# Fitting a nanobody to a DRTGG domain

An arginine sits on one of the target's helices, offering a positive charge at its tip and a long hydrocarbon stalk for other side chains to lean on. Around it lies a mostly helical surface of methionines, leucines and a few polar residues. The target is a DRTGG domain-containing protein from Eubacteriales, possibly a single domain of it, and the binder is a 123-residue nanobody. All structures and outcomes here are computational predictions, plausible but not measured by experiment.

Target sequence: MLVSEIMKTVNATLLTKDLPGQRDISHAFSADMMSDVLAYADSHMLLITGLSNPQTIRTAEMLDISCVLYVRGKKPDELSLAMAKRNGITVLCSNLSMFDACGLLYQAGIRGGIINNGE

Starting nanobody: QVQLVESGGGLVQAGGSLRLSCAASGRFVSRLSMAWFRQAPGKEREFVAAVDWDGSTYYADSVKGRFTISRDNAKNTVFLQMNSLKPEDTAVYYCAAAAYFDPDDPESGWWYWGQGTQVTVSS

Computed backbone of the complex, before any changes:
């Protein structure tokens, strides 16, 4: 799915309008605990979260994740947004719950990643 | 997935020195912010020192000038050099790590914790 298709699917607003183009996304990981994100997510995934503090964008940077969707009407603080822009991370926000956002994206063809069993 | 193992605790006379080590293993450990905490019997755990992922260091007022935090990313090890030790420094010392450290709220946001190492300072 392209970022524009994700935005339509979950009624998201793009917060990083200055970044280049569409990204093609086929997988997602959803969590509010960034230690789980660091353990189980990969760079090709959309990160779906309600955690709006700088830990989210720092974690995405460490994993080379390129797209983050905030849910429950959460938005990144100014520091997080600046970090995202500097690192080329696309930031979306939606008023949907995590469950509804995940459900709509799953119906649209997005899948969860394979969980790595503790390398 | 990240594991932290402290060592270097022991018994020391007041005015003496100890060096604590925290060996980190796991994915991305060189990119984490790292900290030392301590907990004396009957007291709440308290922040001691942190080294951020960019190398910046931070200290609790009670240890400034006496303690030095440092890291060796080649060995994935964080150190706490403790000089001019006082009986009040007696505690279990814990290593902690997270992806982000807020200097304005040093007590919260830590994901990974070690088992602790005992430091006892006799008068």
């Amino acid at each position: 799915m392209l970022v524009s298709e994700i935005m339509k699917t979950v009624n998201a607003t793009l917060l990083t309008k200055d970044l280049p183009g569409q990204r093609d996304i086929s997988h997602a990981f959803s969590a509010d605990m960034m230690s789980d994100v660091l353990a189980y997510a990969d760079s090709h995934m959309l990160l779906i979260t309600g955690l709006s503090n700088p830990q989210t964008i720092r974690t995405a940077e460490m994993l080379d994740i390129s797209c983050v969707l905030y849910v429950r009407g959460k938005k990144p603080d100014e520091l997080s947004l600046a970090m995202a822009k500097r690192n080329g991370i696309t930031v979306l926000c939606s008023n949907l719950s995590m469950f509804d956002a995940c459900g709509l994206l799953y119906q649209a063809g997005i899948r969860g990643g394979i969980i790595n069993n503790g390398e | 997935q990240v594991q932290l193992v402290e060592s270097g605790g022991g018994l020391v006379q007041a005015g003496g020195s100890l060096r604590l080590s925290c060996a980190a293993s796991g994915r991305f450990v060189s990119r984490l912010s790292m900290a030392w905490f301590r907990q004396a019997p009957g007291k709440e755990r308290e922040f001691v020192a942190a080294v951020d992922w960019d190398g910046s260091t931070y200290y609790a007022d009670s240890v400034k000038g006496r303690f030095t935090i440092s890291r060796d990313n080649a060995k994935n090890t964080v150190f706490l050099q403790m000089n001019s030790l006082k009986p009040e420094d007696t505690a279990v010392y814990y290593c902690a790590a997270a992806a982000y450290f807020d200097p304005d709220d040093p007590e919260s946001g830590w994901w990974y914790w070690g088992q602790g190492t005992q430091v006892t300072v006799s008068s």

Residues are numbered sequentially along each chain, without an antibody numbering scheme. The arginine is target R58, which the starting nanobody contacts through R31 in CDR1, W53 in CDR2 and A99 in CDR3. Each trial mutates the working design, meaning the best one so far, and is compared with it.

## 1. F28L/W111S

With F28L in CDR1 and W111S in CDR3, the modelled interface deteriorates sharply, and the nanobody has no reliable placement. F28 rests against target L38, M62 and L63, while W111 covers target M34, S35 and Q55 and hydrogen-bonds to Q55. Both mutations remove an aromatic side chain, serine being the more drastic replacement, but this trial cannot separate their effects. Neither is kept.

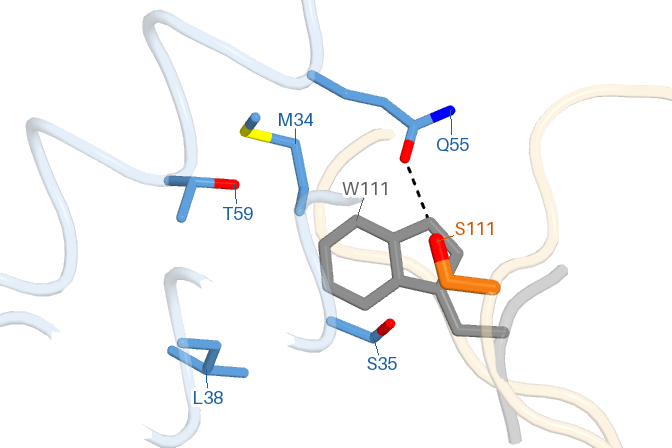
W111S near target M34, S35, L38 and Q55, with the old side chain gray, the new one orange and target residues blue. Here and below, any dashes link polar atoms that lie close in one sampled model; the text follows the consensus of the predictions, so the two can differ.

## 2. L32M/Y100H

L32M in CDR1 and Y100H in CDR3 are predicted to be tolerated, with no real gain. Methionine, like leucine, only grazes target L38 and M62. Histidine keeps the tyrosine's contacts with target P54 and Q55, loses L79 and adds a hydrogen bond from its backbone to Q55. Binder A99 gains contact with target M62 but loses its bond to R58, and binder R31 loses its bond to the M62 backbone. These changes may cancel out, and the working design stays.

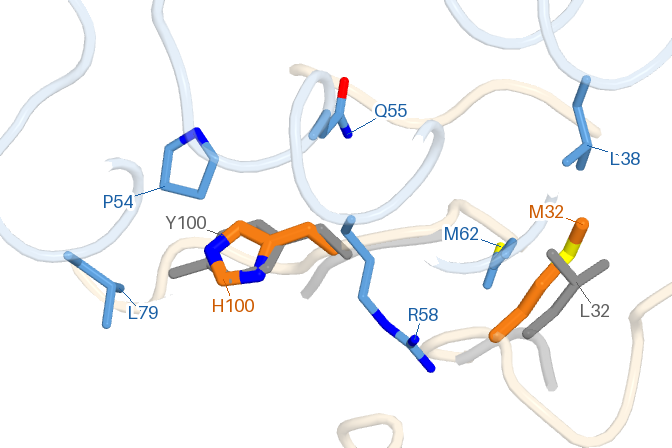
L32M/Y100H beside target L38, P54, Q55, R58, M62 and L79.

## 3. F28Y/R31I

The CDR1 pair F28Y/R31I makes the nanobody much less likely to bind, by the model, which finds no dependable arrangement. Tyrosine adds a hydroxyl where F28 meets a hydrophobic patch. Isoleucine removes an arginine that lies along target M62 and hydrogen-bonds to its backbone, something a hydrocarbon side chain cannot do. Either could be responsible, and both are dropped.

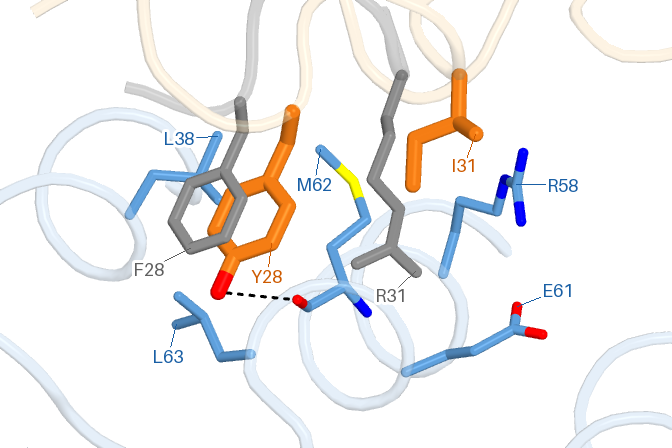
F28Y/R31I near target L38, R58, E61, M62 and L63.

## 4. R31T/Y100F

Predicted affinity decreases steeply with R31T/Y100F, and the complex becomes too uncertain to read. Phenylalanine retains the ring that binder Y100 sets against target P54, Q55 and L79, whereas threonine has far less reach than arginine. Suspicion falls more on R31T, though it is not isolated. The pair is discarded.

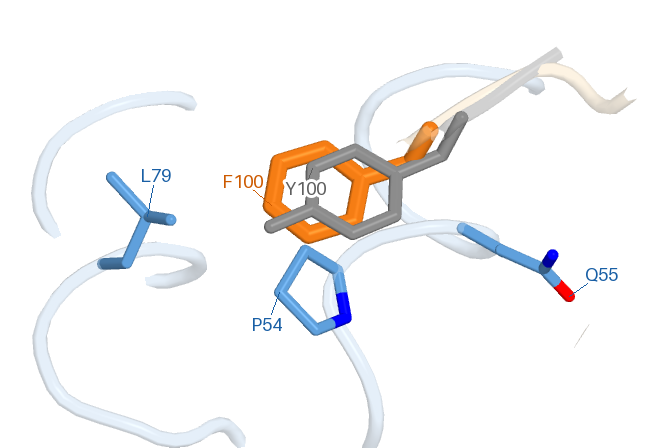
Y100F beside target P54, Q55 and L79.

## 5. L32R

L32R alone is predicted to be severely damaging, leaving no trustworthy binding position. The leucine makes only glancing contact with target L38 and M62, so lost packing hardly explains this. More plausibly, a long, charged side chain fits poorly beside those hydrophobic residues, or it disturbs CDR1. Leucine stays.

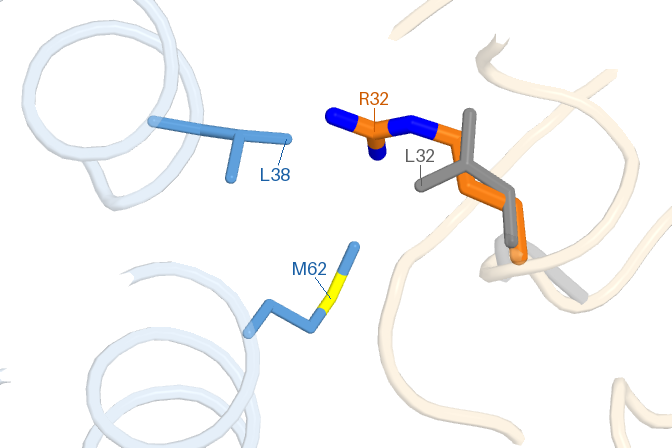
L32R laid onto the working design's pose, near target L38 and M62.

## 6. R27K/W53Y

The modelled interface improves with R27K in CDR1 and W53Y in CDR2. Arginine only brushes target L38 and A41, but lysine hydrogen-bonds to the L38 backbone, where a carbonyl oxygen is a natural partner for its amino group. Tyrosine lies against target R58 as tryptophan does, preserving a favorable pairing of aromatic ring and arginine. The new bond is the visible difference, but neither mutation can be credited alone. Both enter the working design.

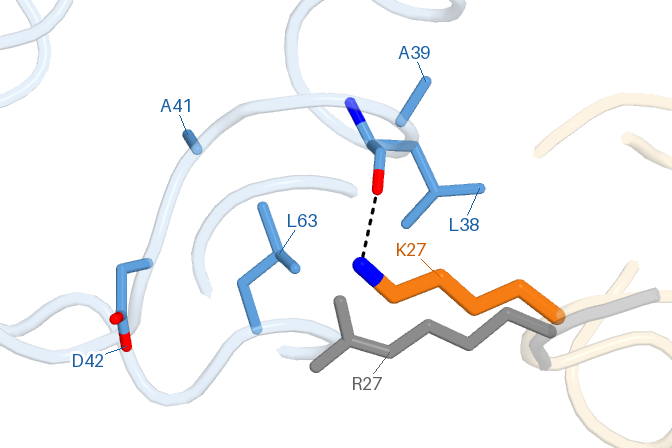
R27K near target L38, A39, A41 and D42.

## 7. Y100S

Predicted affinity increases with Y100S. In the working design, the tyrosine touches target P54, Q55, R58 and L79. Serine retains R58, gives up the other packing and hydrogen-bonds to Q55 through its backbone. Binder K27 also gains a bond to the backbone of target A39. A small side chain may let CDR3 settle more comfortably against the helix, outweighing the lost contact area. Y100S is carried forward.

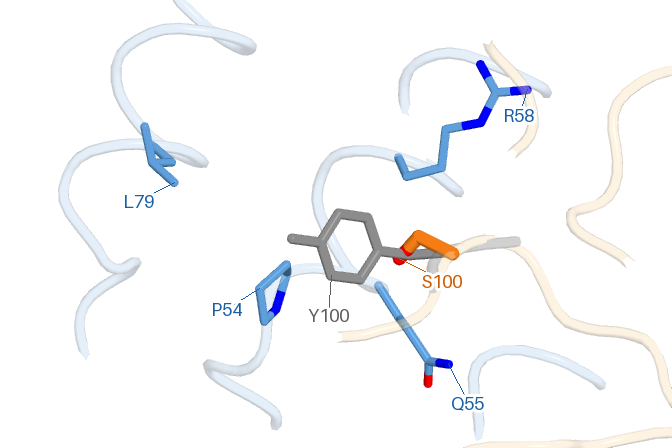
Y100S beside target P54, Q55, R58 and L79.

## 8. F28L

On its own, F28L is predicted to be advantageous and joins the working design. Leucine still meets target L38 and M62, though not L63, and binder K27 shifts one hydrogen bond from the backbone of target A39 to that of A41. A more compact hydrophobic side chain may seat CDR1 better. This points to W111S as the likelier problem in trial 1, although the surrounding design has changed since then.

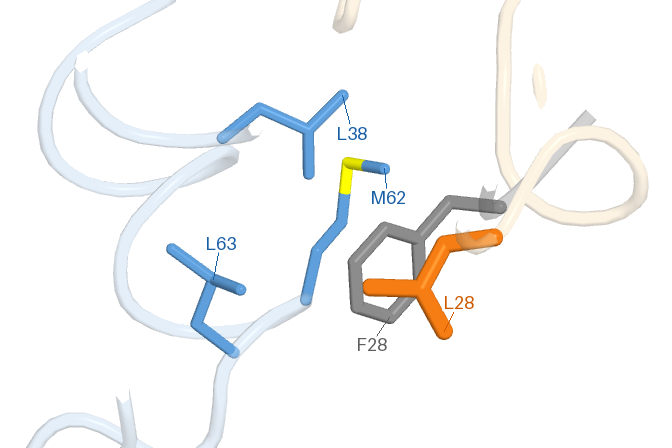
F28L beside target L38, M62 and L63.

## 9. L28T

L28T is expected to hurt badly and is not kept. Threonine still reaches target L38 but loses M62. Phenylalanine and leucine both span these two residues, so the position seems to need enough hydrophobic length to bridge them. Threonine is shorter and partly polar.

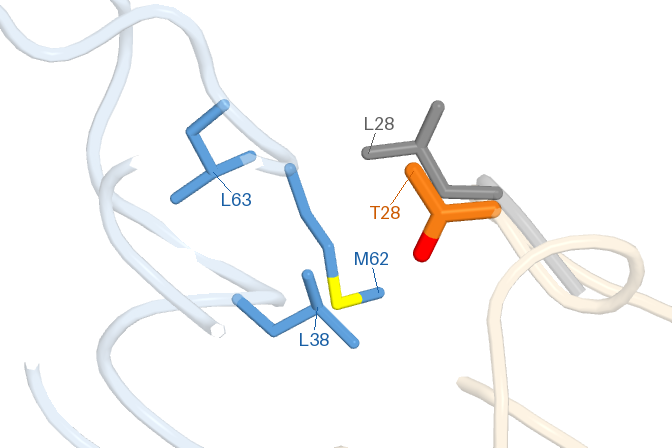
L28T beside target L38, M62 and L63.

## 10. S100Y

Restoring tyrosine with S100Y makes binding less likely, by the model. The ring regains target P54, Q55 and L79, but the backbone hydrogen bond to Q55 disappears, as does the packing of binder A99 on target R58. This agrees with trial 7 and suggests that how the loop sits matters more here than how much it touches. Serine remains.

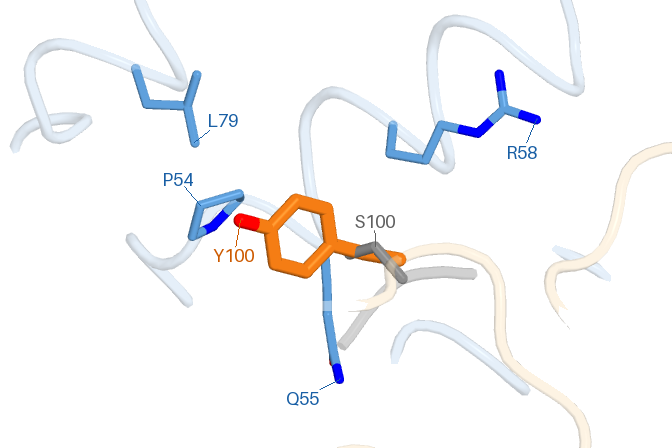
S100Y near target P54, Q55, R58 and L79.

## 11. K27H/W111K

K27H/W111K brings a large decrease in predicted affinity, and the model cannot place the nanobody with any certainty. Histidine may be too short to reach the backbone of target L38 and A41 as K27 does. Lysine replaces the broad ring of W111 with a flexible, charged chain next to target M34. The damage cannot be assigned to one mutation, and both are rejected.

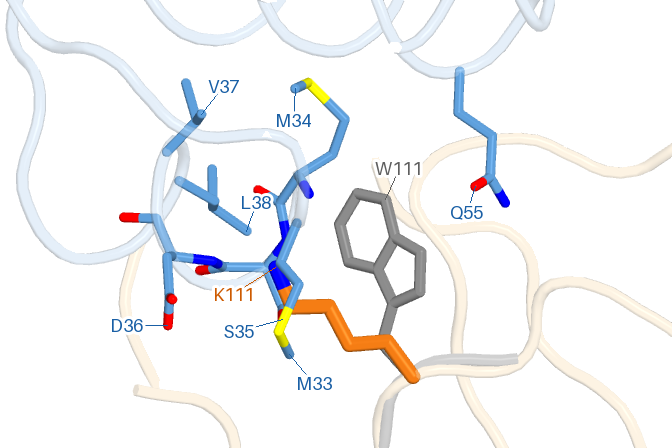
W111K laid onto the working design's pose, near target M34, S35, L38 and Q55.

## 12. Y112F

Y112F in CDR3 leaves the modelled interface about as good as before. Phenylalanine keeps the contact with target S35 and adds one with L38, so the tyrosine's hydroxyl appears dispensable. With no clear gain, the working design retains tyrosine.

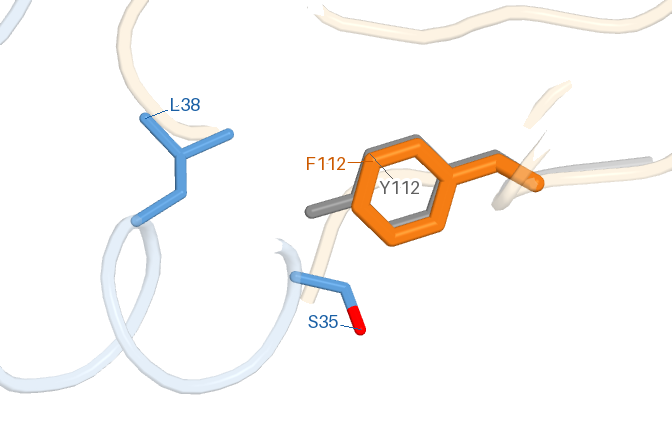
Y112F beside target S35 and L38.

## 13. A99F

A99F is predicted to be highly damaging, and no credible complex emerges. The alanine sits directly against target R58, where there is probably no room for a phenyl ring. An aromatic that suits this arginine from binder position 53 need not suit it from another direction. Alanine stays.

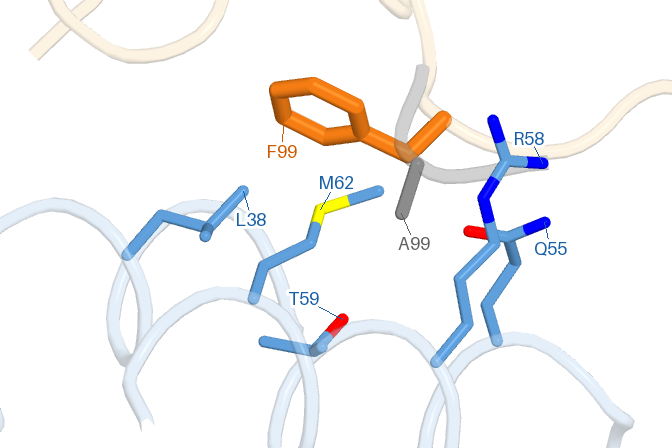
A99F among target L38, Q55, R58, T59 and M62.

## 14. W111F

The modelled interface deteriorates markedly with W111F. Phenylalanine still covers target M34, S35 and Q55 and adds L38, but it lacks the ring NH needed for the hydrogen bond to Q55. Elsewhere, binder A99 gains packing and a backbone hydrogen bond with target Q55, and binder Y112 reaches target L38 while binder L28 loses it. The new contacts do not compensate, suggesting that tryptophan's size and hydrogen bond help hold the interface in register. W111 is retained.

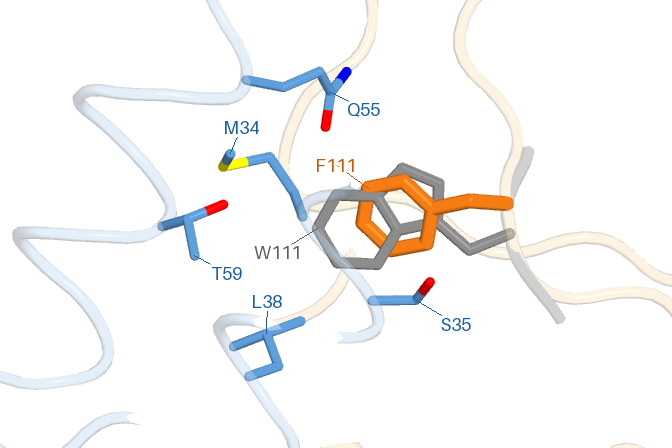
W111F near target M34, S35, L38 and Q55.

## 15. Y112I

Y112I is expected to hurt considerably and is set aside. Isoleucine loses target S35 and finds no lasting partner. Binder S100 loses its backbone hydrogen bond to target Q55, while binder A99 gains packing and a bond there, and binder Q1 bonds to target Y40. Since phenylalanine is tolerated, a flat ring at position 112 probably both reaches the target and supports CDR3.

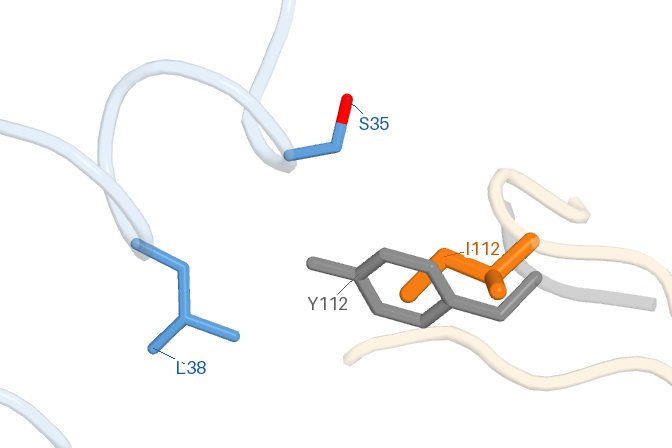
Y112I beside target S35 and L38.

## 16. R31Y

With R31Y, predicted affinity falls drastically and the nanobody's placement is unresolved, so arginine stays. R31 lies close to the like charge of target R58, yet it bonds to that residue through its own backbone, packs along target M62 and bonds to the M62 backbone. A rigid ring probably cannot reproduce this combination of reach and hydrogen bonding, which fits the losses in trials 3 and 4.

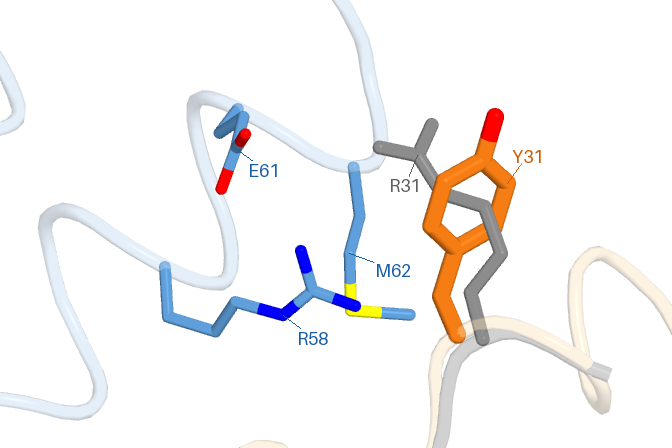
R31Y laid onto the working design's pose, near target R58, E61 and M62.

## What this target wants from a binder

The best design overall, reached in trial 8, carries R27K/F28L/W53Y/Y100S. It is predicted to be far better than the starting nanobody, though the model is only moderately sure of its interface.

Final nanobody: QVQLVESGGGLVQAGGSLRLSCAASGKLVSRLSMAWFRQAPGKEREFVAAVDYDGSTYYADSVKGRFTISRDNAKNTVFLQMNSLKPEDTAVYYCAAAASFDPDDPESGWWYWGQGTQVTVSS

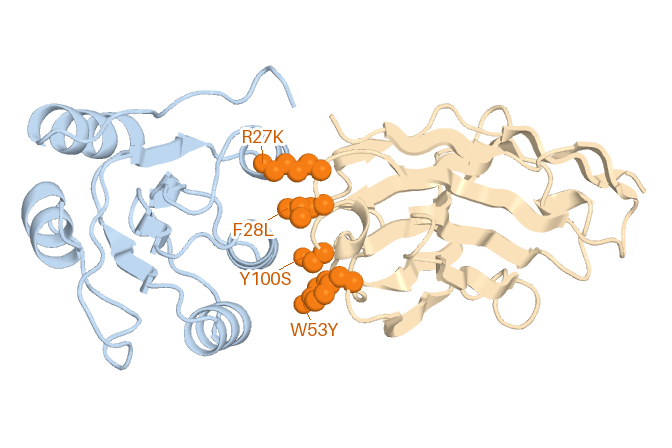
The final complex, with the target pale blue, the nanobody pale orange and the side chains that differ from the start as orange spheres.

In CDR1, the predictions favor leucine at position 28 to bridge target L38 and M62, arginine at 31 to lie along M62 and bond to its backbone, and an uncharged, hydrophobic residue at 32. Lysine at binder position 27 reaches the backbone of target L38 and A41, and tyrosine at 53 leans on target R58, though these two are supported only as a pair.

In CDR3, the predictions favor small residues against target R58, with alanine at 99 and serine at 100. Target Q55 takes hydrogen bonds from the backbones of binder S100 and G109 and from binder W111, which also covers target M34 and S35. Binder position 112 appears to need an aromatic ring, either tyrosine or phenylalanine.

The changes the model disfavors are replacing binder R31 or W111, a short polar residue at 28, arginine at 32, a bulky ring at 99, tyrosine at 100 and isoleucine at 112. On this surface, extra contacts do not by themselves make a better predicted binder.